# Shaping a minibinder for a DUF6745 domain

The target is a DUF6745 domain-containing protein from an unclassified Microcoleus.

Target sequence: MSQTKVKKLTPAQEALIRVYRDKWKAIALSTGPIDRSQAAETITLAYRAIGKPAPEIIFCDRPYQAANIIASHADKPRSHLRSQLESKLRSELEKQLLTCLRGQLENQLKRQLQNQLENELYTQLQSQLWSPLRDHLAMEIASKLPIDLRGQRARYLHYTHLNKQLDNCIQPELWASGGSLLDFCISVLNCAHSYGNIWTIFQSLVKTCGWIFPYDKVCVVCEKPIALSADSNHRLHAGSSTRRTICRRFGDLRLSRRDFTRMVRPPATPRVAV

Its site is mostly helical, mixing nonpolar side chains with polar and charged ones. The 71-residue binder meets it with three strands and several loops.

Starting binder: MKYRLFLQRFESGMFTVFILYEDGSLDVFTYFRPPRFFGKEDDKDEILEELREKLKELGYDEDEPLEEIEE

Predicted starting complex, target first:
Amino acid sequence: MSQTKVKKLTPAQEALIRVYRDKWKAIALSTGPIDRSQAAETITLAYRAIGKPAPEIIFCDRPYQAANIIASHADKPRSHLRSQLESKLRSELEKQLLTCLRGQLENQLKRQLQNQLENELYTQLQSQLWSPLRDHLAMEIASKLPIDLRGQRARYLHYTHLNKQLDNCIQPELWASGGSLLDFCISVLNCAHSYGNIWTIFQSLVKTCGWIFPYDKVCVVCEKPIALSADSNHRLHAGSSTRRTICRRFGDLRLSRRDFTRMVRPPATPRVAV
Amino acid sequence: MKYRLFLQRFESGMFTVFILYEDGSLDVFTYFRPPRFFGKEDDKDEILEELREKLKELGYDEDEPLEEIEE
């Protein structure tokens, strides 16, 4: 254990908080084509980290395409590789870093860093990343469901089963808030650990992969979404026109297969049910 | 307009709500909480309460039952 815990950042270290927050924000908001060669290498390394051979890797544009690809192997047992990979790549890394931080940082500084890196980035990404991702997924699900559920119960059950395939999904962009904190502690505060392979795989997953559907012998990787409006100036604000259903079809297939239609979600308007 | 709410739960802690209106139209709302470092492990009931609050913010009646979907 360190004889003296760090109580304060130096002015130089303090100035780096914004740099690392902005770095991981840019990684989380990145769009356009993924580097599929790099993504495949990262998936292979991730599988190796949990003691599994490299899977067949299949790329697709949208989460429901991944669900359909996996459903074509309907007689395969449902895998729990999501939990094993997340445990290895996120939970173990967090645990190791927490042990290091407990020995090197006063509790006040630890809370400061969590607030100024993880929590601040988490808040910034709420409207710019996670709400659009939820909206894109909701729109894709809605596009596959029958309009009249009473007349199509059997097909509805089929689509709800297809939805269950989404449960075995890793969304690496959701790790960016924690990544900013980890990166600052490792790179700026020199929190020394044998993080080698795991930290490298973590960073590469967040940087290079869209959504990942990992199974024993096959892994489906989605492209990153392409928002129609990715900067802060394009968010929907309260007080605009109100609509209960705002649905944009997924992007024009001819223009971009990686485009995710930005869903506009108006402020809630009281619904009169009389 | 009258509506019914249907809930699908996922092992991951994701929730999907289907809003079926009496004219046959359908909305979908999906909720999940991004993971945090250095915090309490996520409680699925707590995430469900956040979902209910988001539905209320969207204008849905908090007393309307969430009818569960089973597979």

All structures and binding outcomes here are computer predictions, not laboratory measurements. Each step makes substitutions in the working design, the best binder so far, and is compared with it. Substitutions are kept only where stated.

## Strand 1 and the loop after strand 3

Problem (step 1): Is Q8N/Y31R worth synthesizing for tighter binding?

Solution: No, it is predicted to bind worse. Binder Q8 hydrogen-bonds to target N163 and the T160 backbone, while binder Y31 rests against target R134. The variant has no reliable pose. Asparagine may fall short of those partners, and arginine may repel R134.

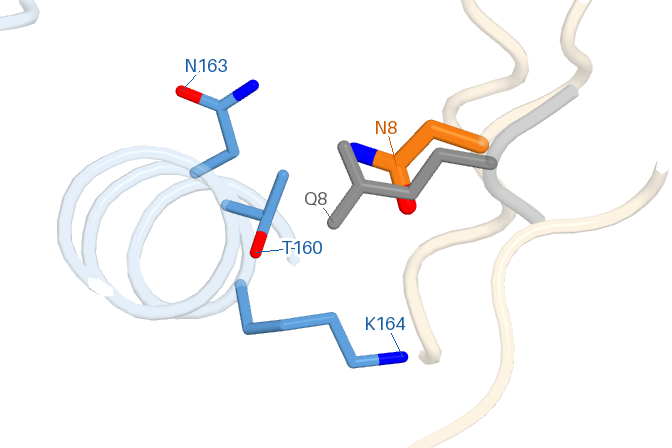
Q8N overlaid on the earlier pose near target T160 and N163, with the old side chain gray, the new orange and target residues blue. In every panel, a dashed line is a polar contact in that particular model; the text follows the consensus of the predictions, so the two can differ.

Problem (step 2): Is E11R/F38L better, worse or the same?

Solution: Far worse, by prediction. Binder E11 lies near the like-charged target D167, so arginine looks attractive, yet no dependable pose emerges. Binder F38 nestles among target L97, L98, L101, Q114 and L181, a space leucine may underfill.

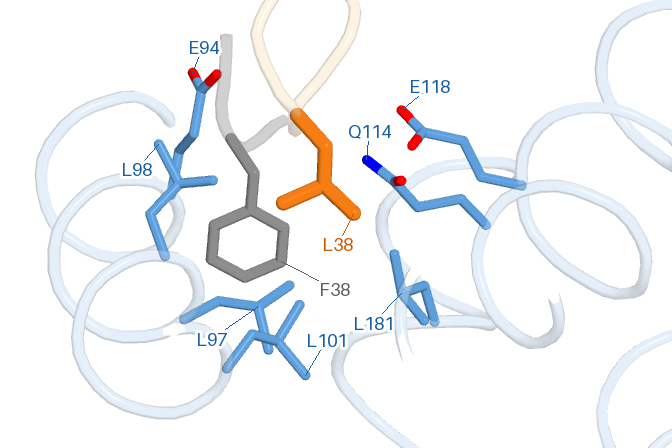
F38L among target L97, L98, L101 and L181.

Problem (step 3): How does M1A/F37Y alter recognition of the target?

Solution: Predicted recognition worsens, and the pose becomes uncertain. Binder M1 only grazes the target, whereas F37 sits against target R90, E94, G178, L182 and F202. An added hydroxyl may fit poorly there, though neither substitution is tested alone.

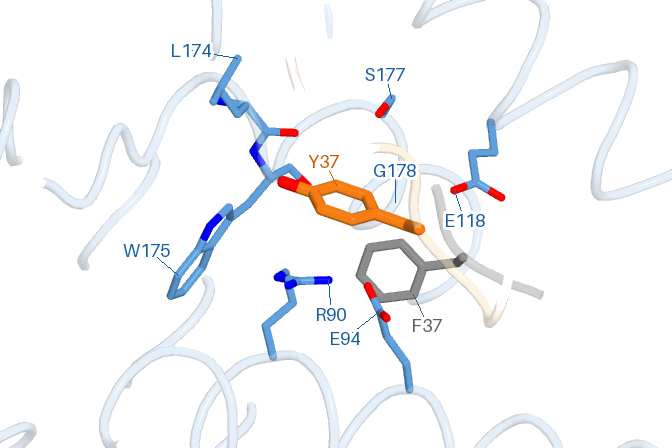
F37Y near target R90, E94 and G178.

Problem (step 4): True or false: Q8Y/I69E would cost some binding.

Solution: True, modelled binding drops, with no trustworthy pose. Tyrosine may be unable to reproduce the bonds from binder Q8 to target T160 and N163. Glutamate also puts a charge where binder I69 leans on target Y156.

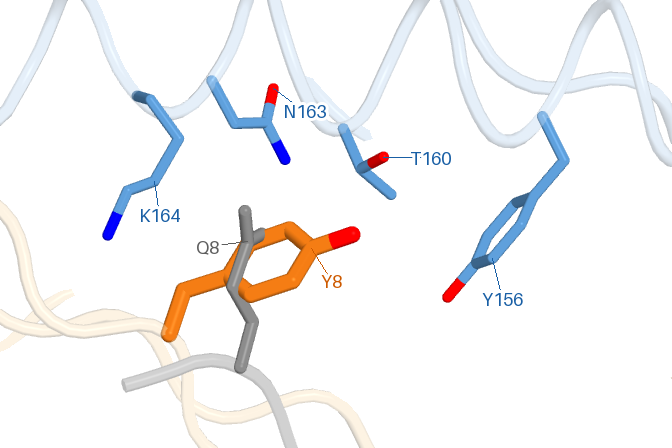
Q8Y overlaid on the earlier pose beside target T160 and N163.

## Strands 2 and 3 and nearby loops

Problem (step 5): Would I regret ordering F18Y?

Solution: Probably, as predicted binding gets worse. Binder F18 touches target I141 and L145, and the variant cannot be placed reliably. In this arrangement, those greasy neighbours may offer a hydroxyl no partner.

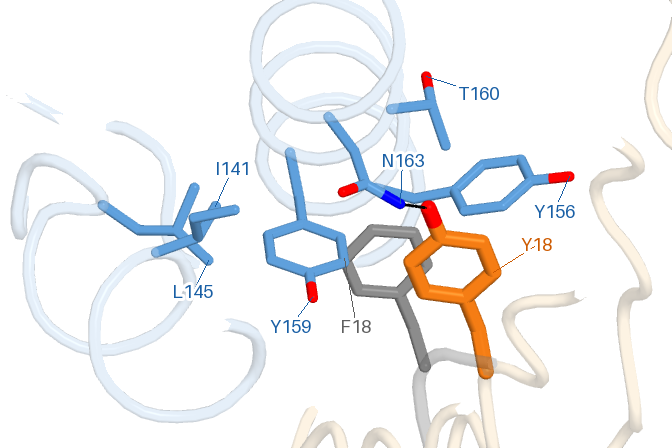
F18Y near target I141, L145 and N163.

Problem (step 6): Is F32W neutral for binding?

Solution: Yes, it is predicted to be about neutral. The larger ring keeps the contact and backbone hydrogen bond with target R134, trading target L174 for L137. The pose shifts, and binder P34 gains a backbone bond to target Y122. Gains and losses seem to cancel, and F32 stays.

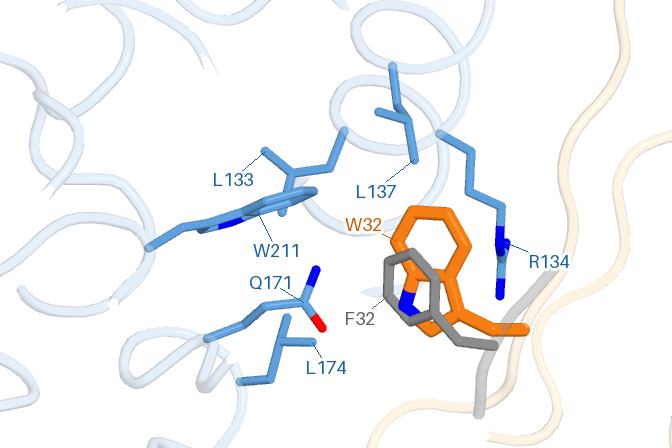
F32W beside target R134, L137 and L174.

## A loop at the margin

Problem (step 7): Is G59D worth making?

Solution: No, it is expected to bind worse, and its pose is unresolved. Binder G59 has no lasting contact with the target, so contacts do not explain this.

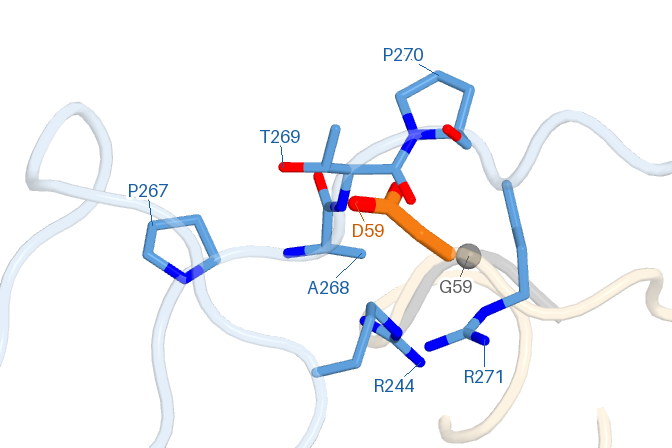
G59D overlaid on the earlier pose near target R244 and R271.

Problem (step 8): Is G59T better, worse or the same?

Solution: Worse in the prediction, again without a credible pose. Since both a charged and an uncharged replacement fare poorly, this binder loop may need a backbone shape that glycine adopts most easily.

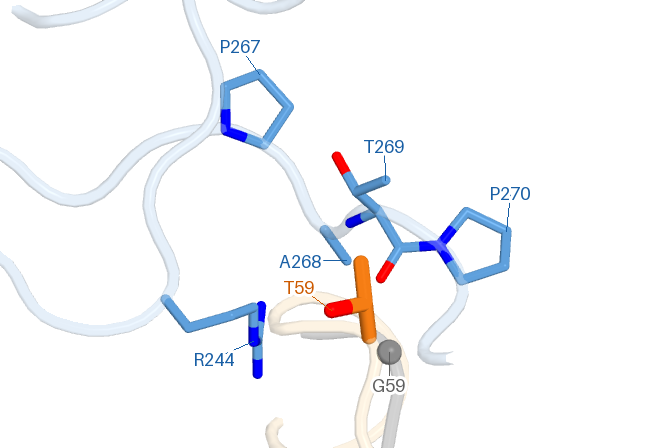
G59T overlaid on the earlier pose near target R244 and P267.

## The sheet and its flanking loops

Problem (step 9): How does F10L/D27E alter recognition?

Solution: Predicted recognition improves. Binder F10 contacts target N163, K164 and D167, whereas leucine meets L166 and D167. Binder position 27 loses its faint touch on target R244. The pose shifts: binder T16 gains a hydrogen bond to target N163, while binder S12 reaches target R82 but loses a bond to D167. The smaller leucine may let the sheet resettle, but the credit belongs to the pair. Both enter the working design.

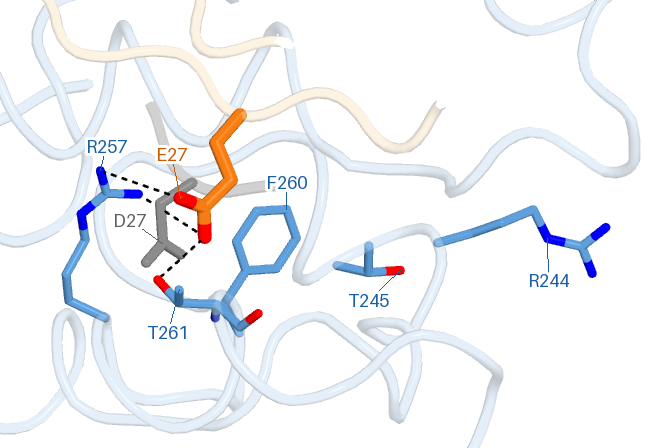
D27E near target R244 and R257.

Problem (step 10): True or false: F38Y/I69M would cost some binding.

Solution: True, the predicted loss is large, and no firm pose remains. Tyrosine brings a hydroxyl to the leucine-rich target patch around binder F38, where burying it could be costly. Methionine may also disturb the contact of binder I69 with target Y156.

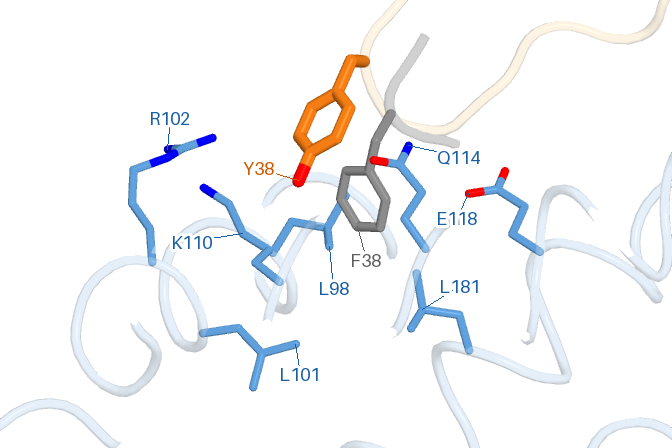
F38Y beside target L98, L101 and L181.

Problem (step 11): Would I regret ordering G24Y/P34M?

Solution: Probably, since computed binding falls. Binder Y24 merely brushes target Q152. M34 keeps proline's neighbours, target Y122, W130 and L174, and adds L125, Q126 and a backbone bond to Y122, but in a different pose. The added contacts do not explain the decline; losing proline's rigidity or glycine's freedom might.

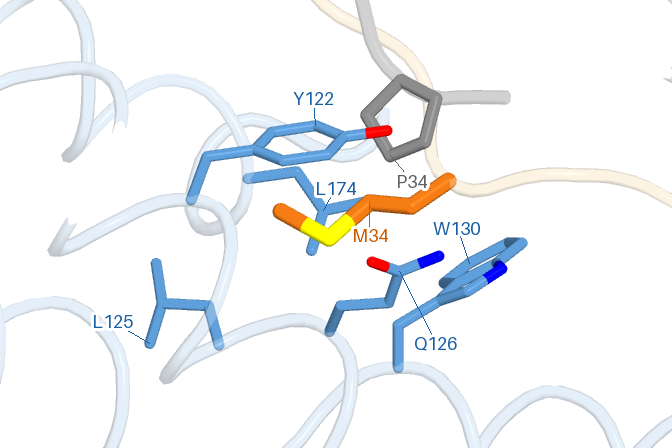
P34M among target Y122, W130 and L174.

Problem (step 12): Is F38Y/Y60D neutral for binding?

Solution: No, it is predicted to be strongly detrimental, with no convincing pose. Binder Y60 makes no stable target contact, though it could support the fold. Two large losses sharing F38Y suggest that the target's leucine patch dislikes the hydroxyl, without isolating it.

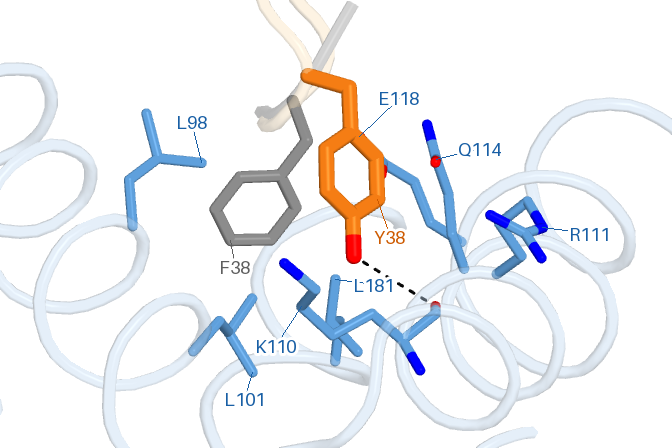
F38Y near target L101, Q114 and L181.

Problem (step 13): Is M14R worth synthesizing?

Solution: Yes, it is predicted to bind better. In the working design, binder M14 lies against target L166 and W211. Arginine instead runs along target L137, hydrogen-bonds to the side chain and backbone of N163, and forms a salt bridge with D167. The pose shifts, binder S12 regains its bond to D167, and binder E11 no longer sits close to that like charge. A long cationic side chain apparently suits this greasy patch with an acidic edge. M14R is kept.

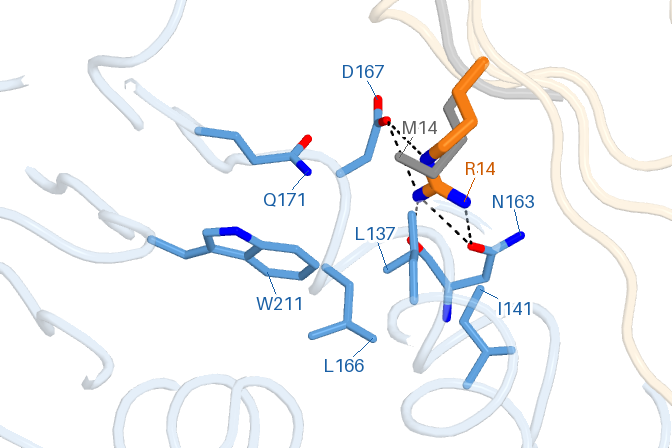
M14R near target L137, N163 and D167.

## The aromatic loop and the sheet face

Problem (step 14): Is P35L better, worse or the same?

Solution: Far worse, according to the prediction. Binder P35 touches target L174, and the variant has no well-defined pose. Leucine is also nonpolar, so the loss may reflect its bulk, or the loop needing proline's stiffness to position binder F37 and F38.

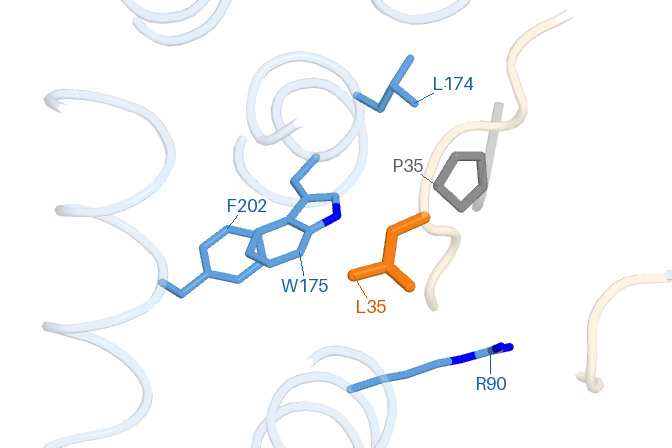
P35L near target R90 and L174.

Problem (step 15): How does F37H/G39Y alter recognition?

Solution: Predicted recognition worsens sharply. Binder F37 fills its pocket and makes backbone bonds to target Q114 and E118. In the shifted pose, H37 only skims target W130 and N163, and Y39 finds no lasting partner. Histidine may be too polar for the pocket, or tyrosine may distort the loop.

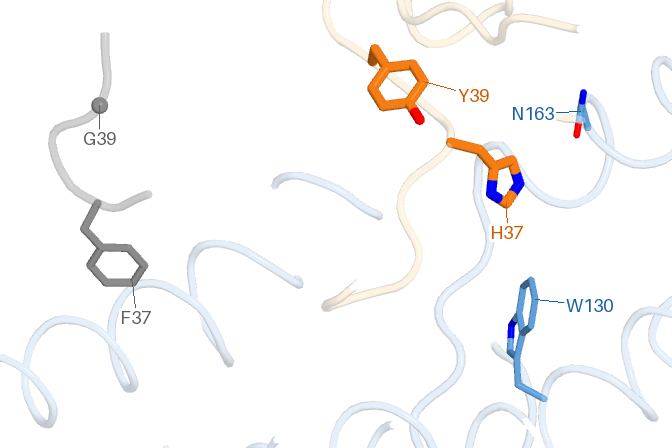
F37H/G39Y with target W130 and N163, the old binder overlaid on the new pose.

Problem (step 16): True or false: F18Y/V28L would cost some binding.

Solution: False, predicted binding improves. Binder F18 now contacts target I141, Y159 and T160. Tyrosine trades I141 for Y156 and hydrogen-bonds to target N163. Binder L28 keeps valine's contacts with target A138, I141 and A142 and adds Y159. Binder Y21 and S25 gain backbone bonds to target Q152.

F18Y alone lost ground in step 5, so the intervening substitutions or V28L may be what gives its hydroxyl a partner. Both join the working design.

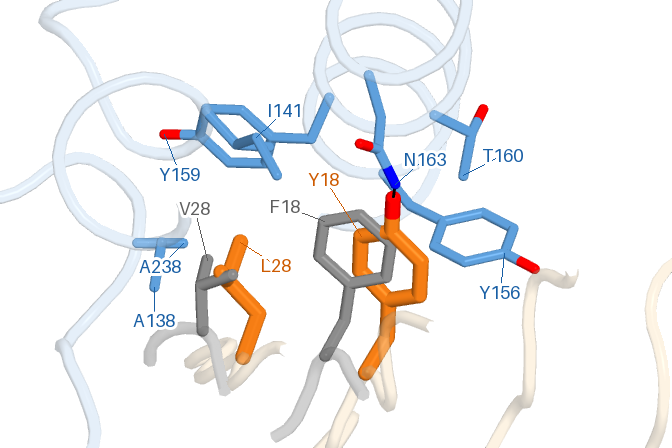
F18Y/V28L near target I141, Y156, Y159 and N163.

Problem (step 17): Would I regret ordering F37L/E57K?

Solution: Probably, as predicted binding is far worse. Binder L37 stays in the pocket, keeping its backbone bond to target E118 and reaching L181, but loses target R90 and F202. Binder position 57 gives up a faint contact with target N233, and the pose shifts. Leucine may not span the pocket as the ring does, though the charge reversal could contribute.

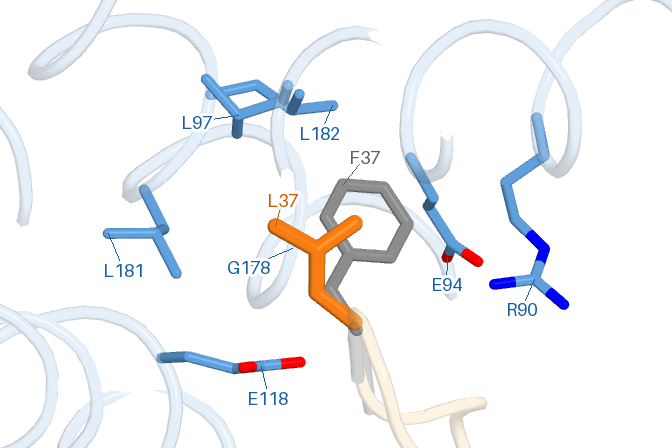
F37L among target R90, E94, G178 and L182.

## What the target wants

The best design carries F10L/M14R/F18Y/D27E/V28L. It has a confidently modelled interface and is predicted to bind far better than the starting binder.

Final binder: MKYRLFLQRLESGRFTVYILYEDGSLELFTYFRPPRFFGKEDDKDEILEELREKLKELGYDEDEPLEEIEE

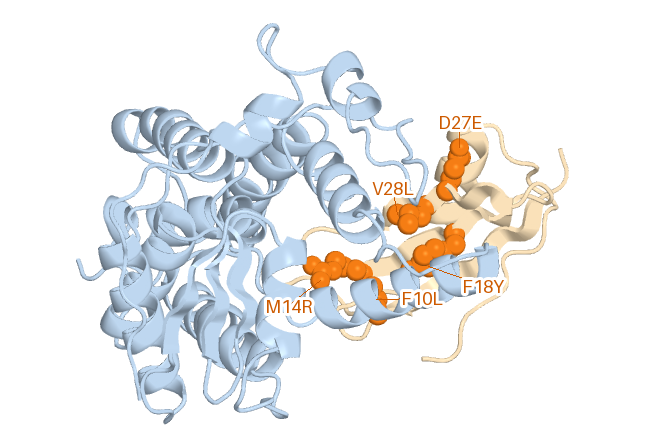
The final complex, with the target pale blue, the binder pale orange and side chains that differ from the start as orange spheres.

The predictions favor phenylalanine at binder 37, against target R90, L182 and F202, and at 38, among the target's leucines. Every variant with a smaller or more polar residue at either position fares worse, although each carries a second substitution. They also favor keeping binder P35 and G59, and more tentatively Q8 and P34. Position 32 accepts phenylalanine or tryptophan.

On the sheet, they favor arginine at binder 14 to pair with target D167, and hydrogen-bonding side chains at 8 and 16 facing target N163. Leucine at 10 is favored together with E27. Tyrosine at 18 is favored alongside leucine at 28, which covers target A138, I141, A142 and Y159.

They argue against adding a hydroxyl where it has no partner, replacing residues that may shape the loops, and judging a substitution by added contacts alone.